Side-chain changes in a minibinder designed against a glutaredoxin-like protein

The target is a glutaredoxin-like protein from Saccharomycetales, possibly one domain of it: MRISQYLLKSVTFYTRPQCGLCGTAKTNLMAAGKTVPFDYKEVNIDEPENKEFYDLYAFDVPVMKFEDGSSEKIVMHRITTEQAIETLNSL

The starting design is a helical minibinder of 90 residues: NNHKKLTKKERKELEKVFKKAIKLAKKGEDKKIFNEFKKYMKKYGAKEVEEFMLEEIYGLQMNQEEFDKHYEEIIAVIKIFKAALKEFNQ

Folding the sequences together gives this model.
Amino acid sequence: MRISQYLLKSVTFYTRPQCGLCGTAKTNLMAAGKTVPFDYKEVNIDEPENKEFYDLYAFDVPVMKFEDGSSEKIVMHRITTEQAIETLNSL
Amino acid sequence: NNHKKLTKKERKELEKVFKKAIKLAKKGEDKKIFNEFKKYMKKYGAKEVEEFMLEEIYGLQMNQEEFDKHYEEIIAVIKIFKAALKEFNQ
Repeated sequence: MRISQYLLKSVTFYTRPQCGLCGTAKTNLMAAGKTVPFDYKEVNIDEPENKEFYDLYAFDVPVMKFEDGSSEKIVMHRITTEQAIETLNSL
Repeated sequence: NNHKKLTKKERKELEKVFKKAIKLAKKGEDKKIFNEFKKYMKKYGAKEVEEFMLEEIYGLQMNQEEFDKHYEEIIAVIKIFKAALKEFNQ
């Protein structure tokens, strides 16, 4: 059984201060990590160095980019734990 | 930056525009919403209207029950606004 497969998955969580949906989405995402492990990255789009992501996602936060090195899927606004598990497994 | 800020009266007008946009989105009147946004971007400045829209969306997110009630319409309005903003800035 290959342990390295689960270490290839990552989720980038694009967020900002005063984001009303972000807390619930993050809680649900982290719960999914108990079932399907992934590397978690957080990006504050309001930081000046992150202007690229502000221009892309300001209207849509929270934005969750799921990746495994060869494919990606993006979920915006809301996510359930079940949806996060399904998304991780579909990579 | 005292000369580019929307007045309270102008913000009230934009609030009515946003609420109307939600109602129009329920009816599938996407082009009417698009044209209204372009009109107000011309009237008040695209940057000022964009800042208003972000504040309005972020405020709606603070009441998740109300946000969920109009979720599909809010998402549609966001997409239409982004398209209008992109066209206006070209």

The site on the target consists largely of loops: R16 to C19, A58 to V61, and H77 with R78. Helical residues G20, L21, T24, Y54 and D55 adjoin them. The binder meets this surface with its third and fourth helices. All structures and outcomes described here are computed, and none comes from an experiment. Each candidate is built on, and compared with, the best design so far, called the reference.

The first candidate, Q64H, scores below the starting design. Binder Q64, on helix 4, hydrogen-bonds to the backbone of target G20 and rests against L21. Histidine keeps the bond but loses the L21 contact, perhaps because its rigid ring follows the surface less well than a flexible chain.

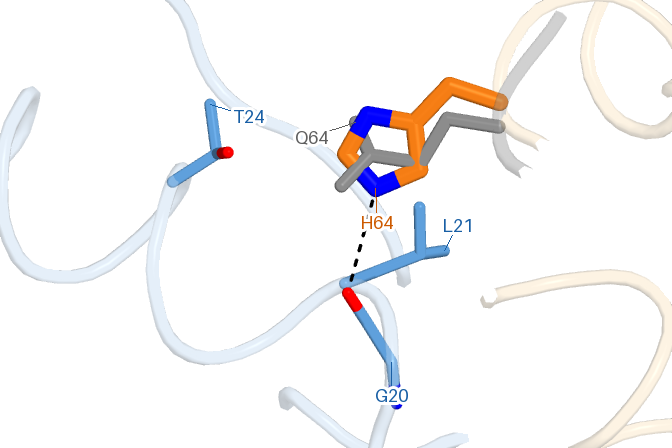
Q64H beside target G20, L21 and T24, with the old side chain in gray, the new one in orange and target residues in blue. The close-ups each come from a single predicted structure, whose polar contacts are dashed; the text counts only contacts that most of the models share.

With K82S, computed binding goes down sharply. Binder K82, also on helix 4, lies against target F59 and forms a salt bridge with D60. Serine has neither the length nor the charge for these roles, which may be why the complex can no longer be placed reliably.

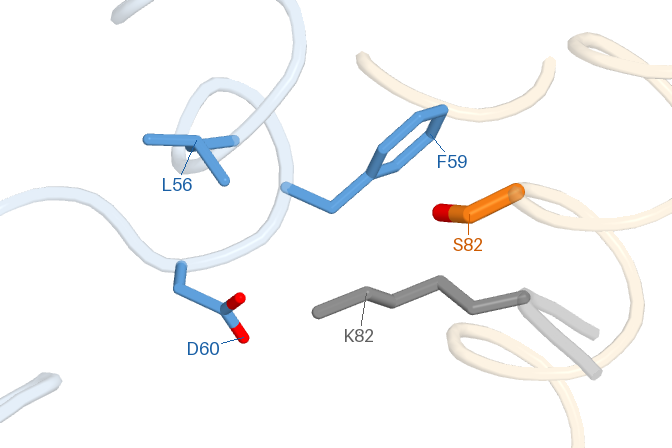
K82S with target L56, F59 and D60.

I78W is predicted to be very damaging. Either residue at this helix 4 position touches target F59, but with tryptophan binder K82 leaves F59 and Q64 loses its bond to G20. The large indole probably crowds a space that isoleucine fits.

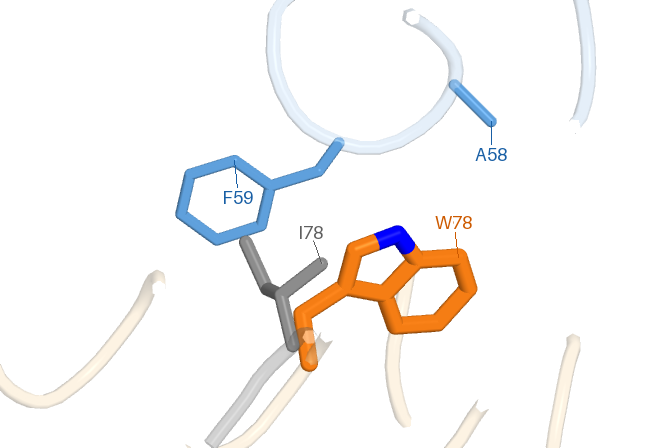
I78W near target A58 and F59, with the old binder laid onto the new pose.

Y58Q+Q64M+K82I scores far below the reference and yields no dependable model of the complex. It removes binder Y58, which lies against target R16 and bonds to the A58 backbone, along with the polar groups that reach G20 and D60. The loss cannot be assigned to any one change.

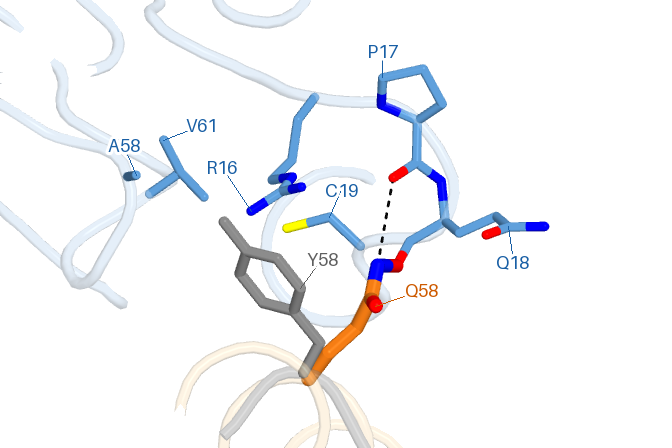
Y58Q with target R16 to C19, A58 and V61.

M62S is predicted to impair binding. Binder M62, on helix 3, only grazes target Q18 and G20, while serine makes no lasting contact. The bond from binder Q64 to G20 also disappears, so methionine may help to seat its neighbors.

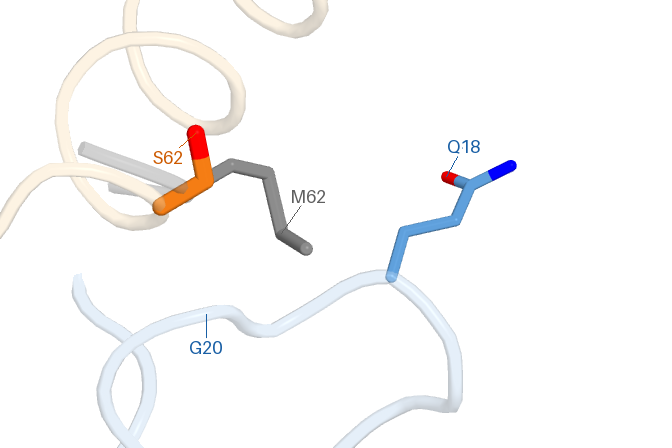
M62S near target Q18 and G20.

E50R+Q61L+Q64E is predicted to improve binding and becomes the reference. Binder R50, on helix 3, touches target F59 as glutamate did. L61 gives up glutamine's bond to the target V61 backbone, lies against C19 and L21, and makes a main-chain bond with G20. E64 contacts G20 and L21 and hydrogen-bonds to T24. Elsewhere, binder L54 reaches target Y54, M62 settles against Q18, and Y58 shifts its bond from the A58 backbone to that of P17. This candidate alone cannot show which change helps.

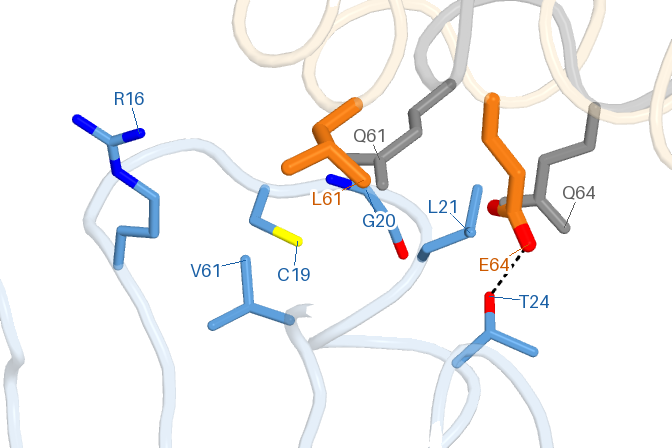
Q61L and Q64E with target R16, C19, G20, L21, T24 and V61.

The reversal R50E is predicted to bind much more weakly, so arginine is retained. Both residues touch target F59, but with glutamate binder L54 loses its contact with target Y54. Charge is a plausible explanation, since the nearby target D55 should favor a positive side chain and repel a negative one.

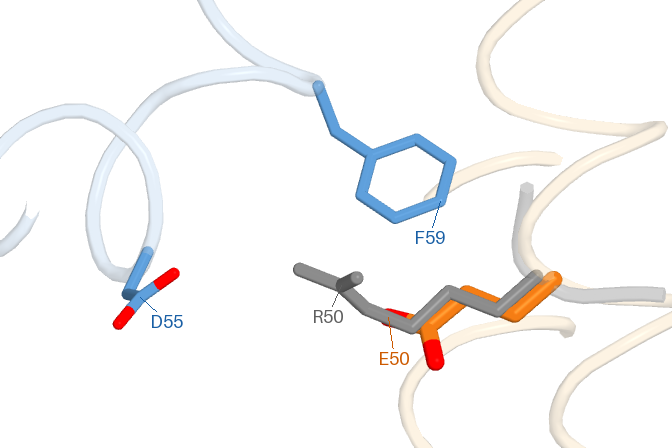
R50E beside target D55 and F59.

Computed binding goes down when M62S is made in the new reference. Methionine now rests against target Q18, which serine merely brushes. The bond from binder Y58 moves back from P17 to A58, and the contacts of binder L54 with target Y54 and of Y71 with H77 are lost. Methionine again appears to steady the interface beyond its own position.

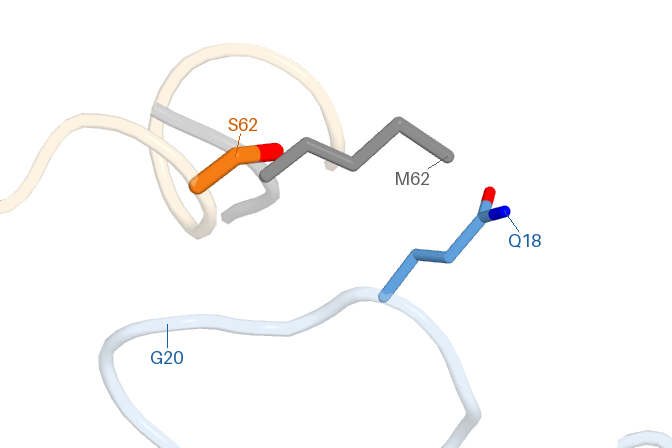
M62S in the new reference, with target Q18 and G20.

L54I+Y58F+L61Q is predicted to be tolerated, scoring about level with the reference, which stays in place. Binder I54 keeps leucine's partners. F58 cannot bond to the target P17 backbone but spreads over R16, Q18 and C19, while Q61 bonds to the V61 backbone. Binder R50 also gains a salt bridge with target D55, and E51 a hydrogen bond to Y54. A level result could conceal opposing effects.

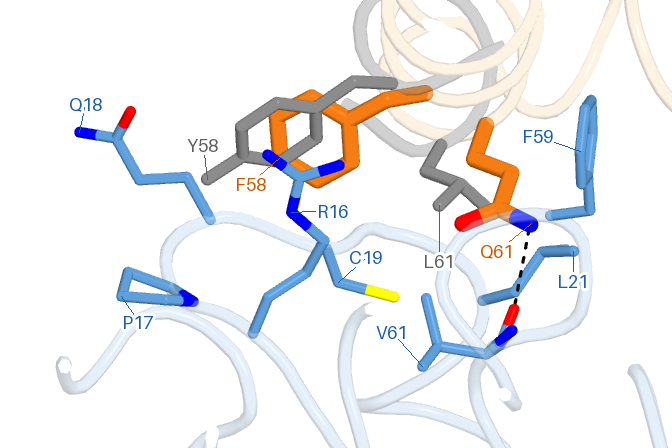
L61Q and Y58F with target R16 to C19, L21, F59 and V61.

On its own, L54I scores below the reference. Both isomers contact target Y54, A58 and F59, and binder R50 and E51 even gain hydrogen bonds, so the contacts do not explain the decline. Isoleucine branches closer to the backbone and may suit helix 3 less well.

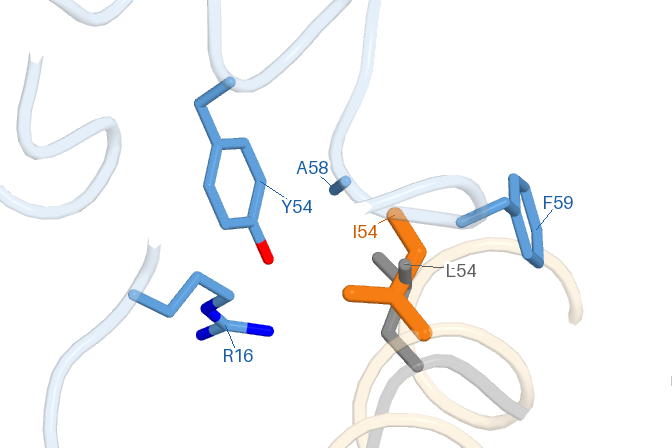
L54I among target R16, Y54, A58 and F59.

L61Y is predicted to impair binding severely. Tyrosine keeps the main-chain bond with target G20 and the L21 contact, but leaves C19 for F59 and V61 and bonds to the F59 backbone. Despite these new partners, a rigid aromatic ring may be too bulky for the space between the two loops.

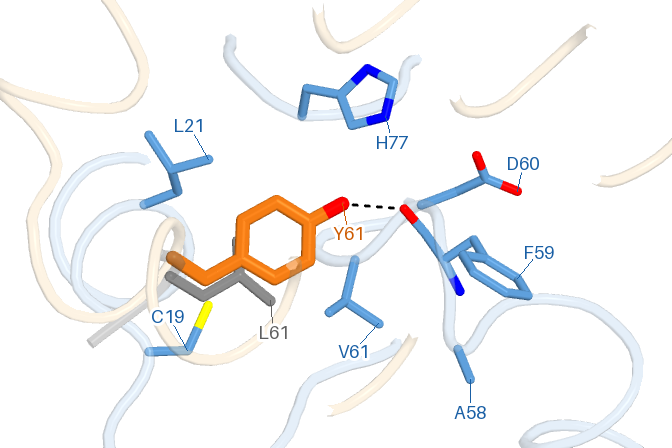
L61Y with target C19, L21, A58 to V61 and H77.

For L54V+L61M+F67N, computed binding falls steeply. The shorter binder V54 no longer reaches target Y54, and M61 trades its packing against L21 for D60 and V61. On helix 4, N67 still touches L21 and bonds to R78, but offers much less nonpolar surface than phenylalanine. Binder I78 also comes away from F59. Poorer hydrophobic packing is a likely cause, though the changes cannot be separated.

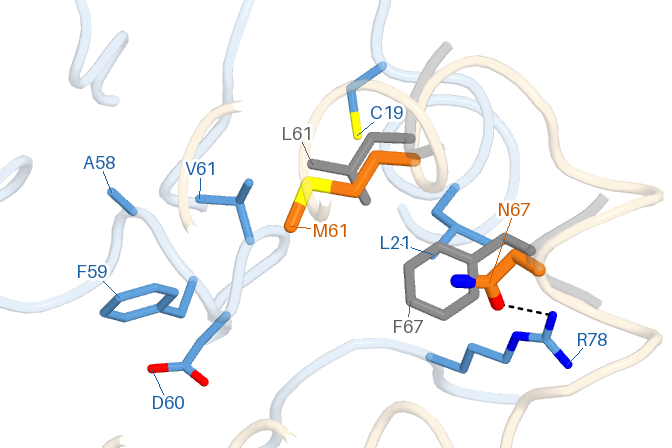
L61M and F67N with target C19, L21, A58 to V61 and R78.

F81L scores far below the reference. Leucine at this helix 4 position still touches target F59, but binder M53 no longer does. The broad phenylalanine ring probably both meets F59 and supports the binder residues around it.

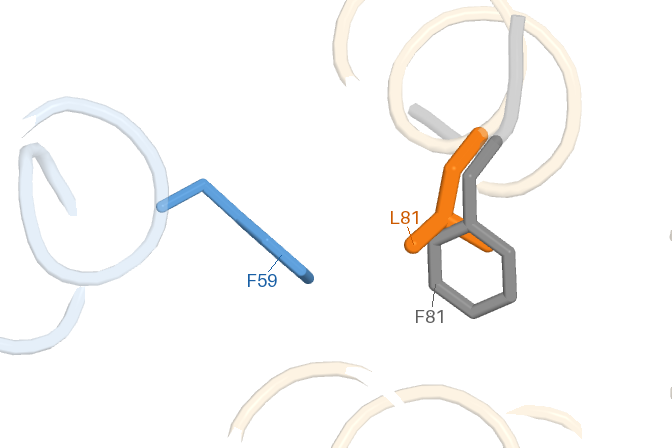
F81L next to target F59.

D68E is predicted to be advantageous and is carried forward as the reference. Both acids form a salt bridge from helix 4 to target R78, so the contacts leave the gain unexplained. The extra methylene may allow a less strained bridge, and glutamate generally favors a helix more than aspartate does.

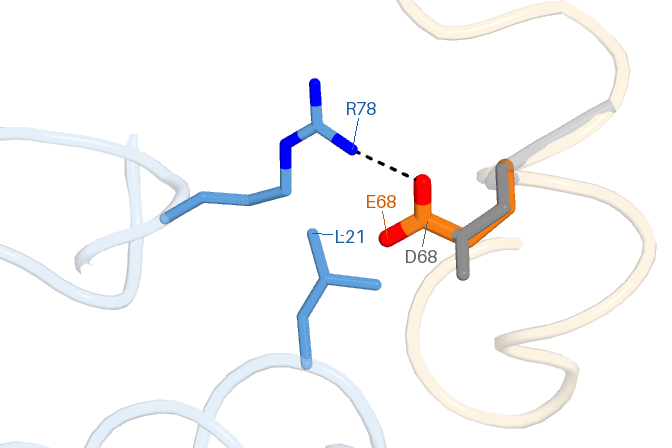
D68E with target L21 and R78.

R11K+E68D+Y71E is predicted to bind more weakly. Binder position 11, on helix 1, has no lasting target contact with either residue. D68 undoes the preceding change, and E71 replaces a tyrosine that lay against target H77 and R78. Binder E64, D68 and E71 all now form salt bridges with R78, yet piling acids onto one arginine does not appear to compensate for what is removed.

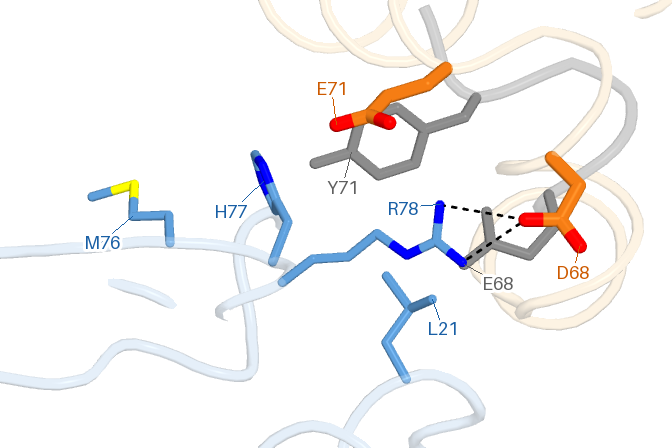
Y71E and E68D with target L21, M76, H77 and R78.

Y58F alone is predicted to be strongly damaging. Without its hydroxyl, the binder's ring still meets target R16 but loses both its packing against P17 and the bond to that backbone. The hydroxyl probably anchors the ring. Its removal was tolerated alongside L54I+L61Q, where the ring also reached Q18 and C19, so the cost seems to depend on the surroundings.

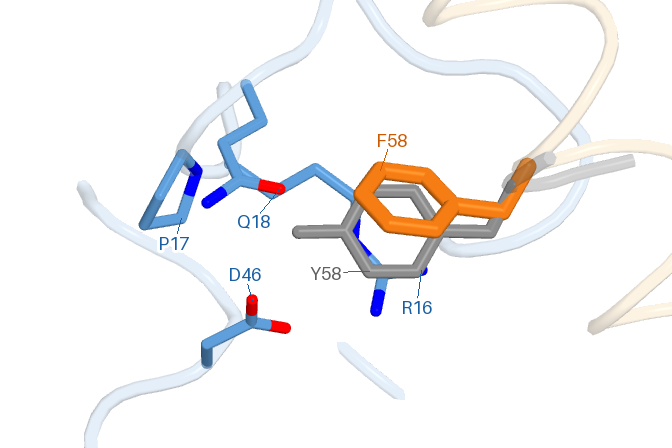
Y58F near target R16, P17, Q18 and D46.

With I57V+E72N+K82M, computed binding goes down greatly. Binder V57, on helix 3, still touches target F59, and N72 gives up only a marginal contact with R78. M82 keeps lysine's packing against F59 but cannot form the salt bridge with D60. That loss is the likeliest cause, in line with K82S, although it is not isolated here.

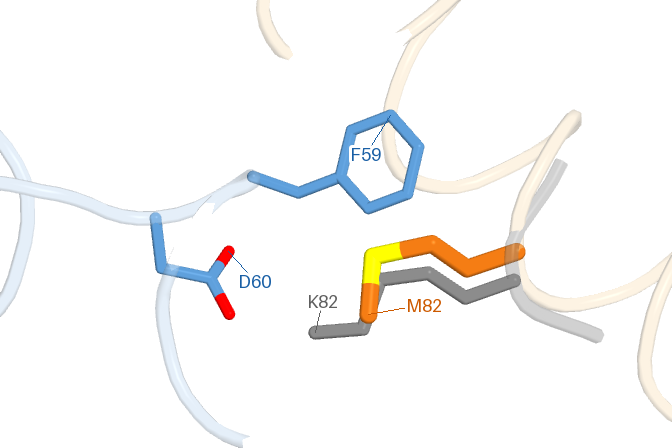
K82M with target F59 and D60.

M62L+F67I+E68Q scores far below the reference, and its position on the target is uncertain. The binder residues replaced had contacted target Q18, L21 and R78, respectively. Altered packing and the loss of the charge facing R78 could each contribute.

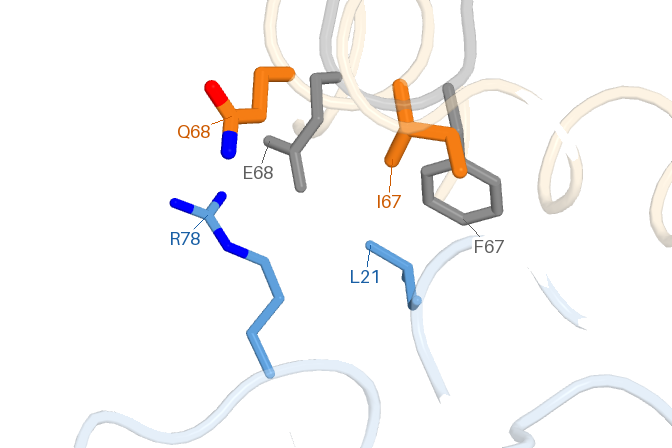
E68Q and F67I with target L21 and R78.

L61Q is predicted to bind more tightly and becomes the reference. Leucine lay against target C19 and L21. Glutamine gives up that packing, keeps the main-chain bond with G20, adds one with L21, and bonds to the backbone of A58 and F59. Its slender, amide-tipped side chain seems better suited to this exposed backbone than leucine or the bulky tyrosine. The earlier gain from E50R+Q61L+Q64E therefore probably came in spite of the leucine.

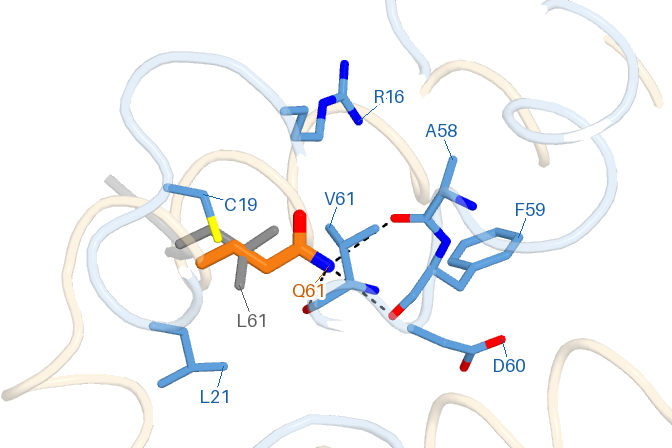
L61Q with target R16, C19, L21 and A58 to V61.

This is the best design overall. It differs from the start by E50R+Q64E+D68E, scores far above it, and has a confidently predicted interface.

Final sequence: NNHKKLTKKERKELEKVFKKAIKLAKKGEDKKIFNEFKKYMKKYGAKEVREFMLEEIYGLQMNEEEFEKHYEEIIAVIKIFKAALKEFNQ

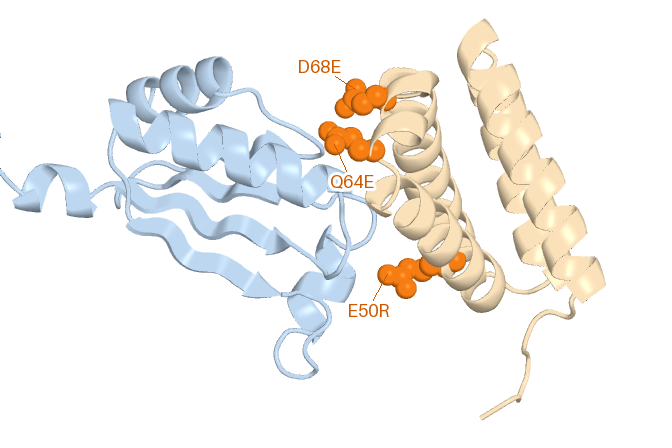
The final complex, with the target in pale blue, the binder in pale orange and the side chains that differ from the start as orange spheres.

The predictions favor a binder that encloses target F59 with closely fitted nonpolar side chains, here M53, L54, I57, I78 and F81. Added bulk at 78, a smaller residue at 81 and a change of branching at 54 are all disfavored. Around this core they favor complementary charges: binder R50 near target D55, K82 against D60, and E68, in preference to aspartate, against R78.

Along the target's loop backbones, the predictions favor hydrogen-bonding groups, namely the hydroxyl of binder Y58 and the amide of Q61, with M62 rather than serine beside target Q18. Binder E64 at target T24, F67 on L21, and Y71 and I75 on H77 complete the interface, though their individual contributions are not established. The predictions argue against an acid at 50, an aromatic ring at 61, loss of the lysine at 82, and giving up well-fitted packing merely to add polar contacts.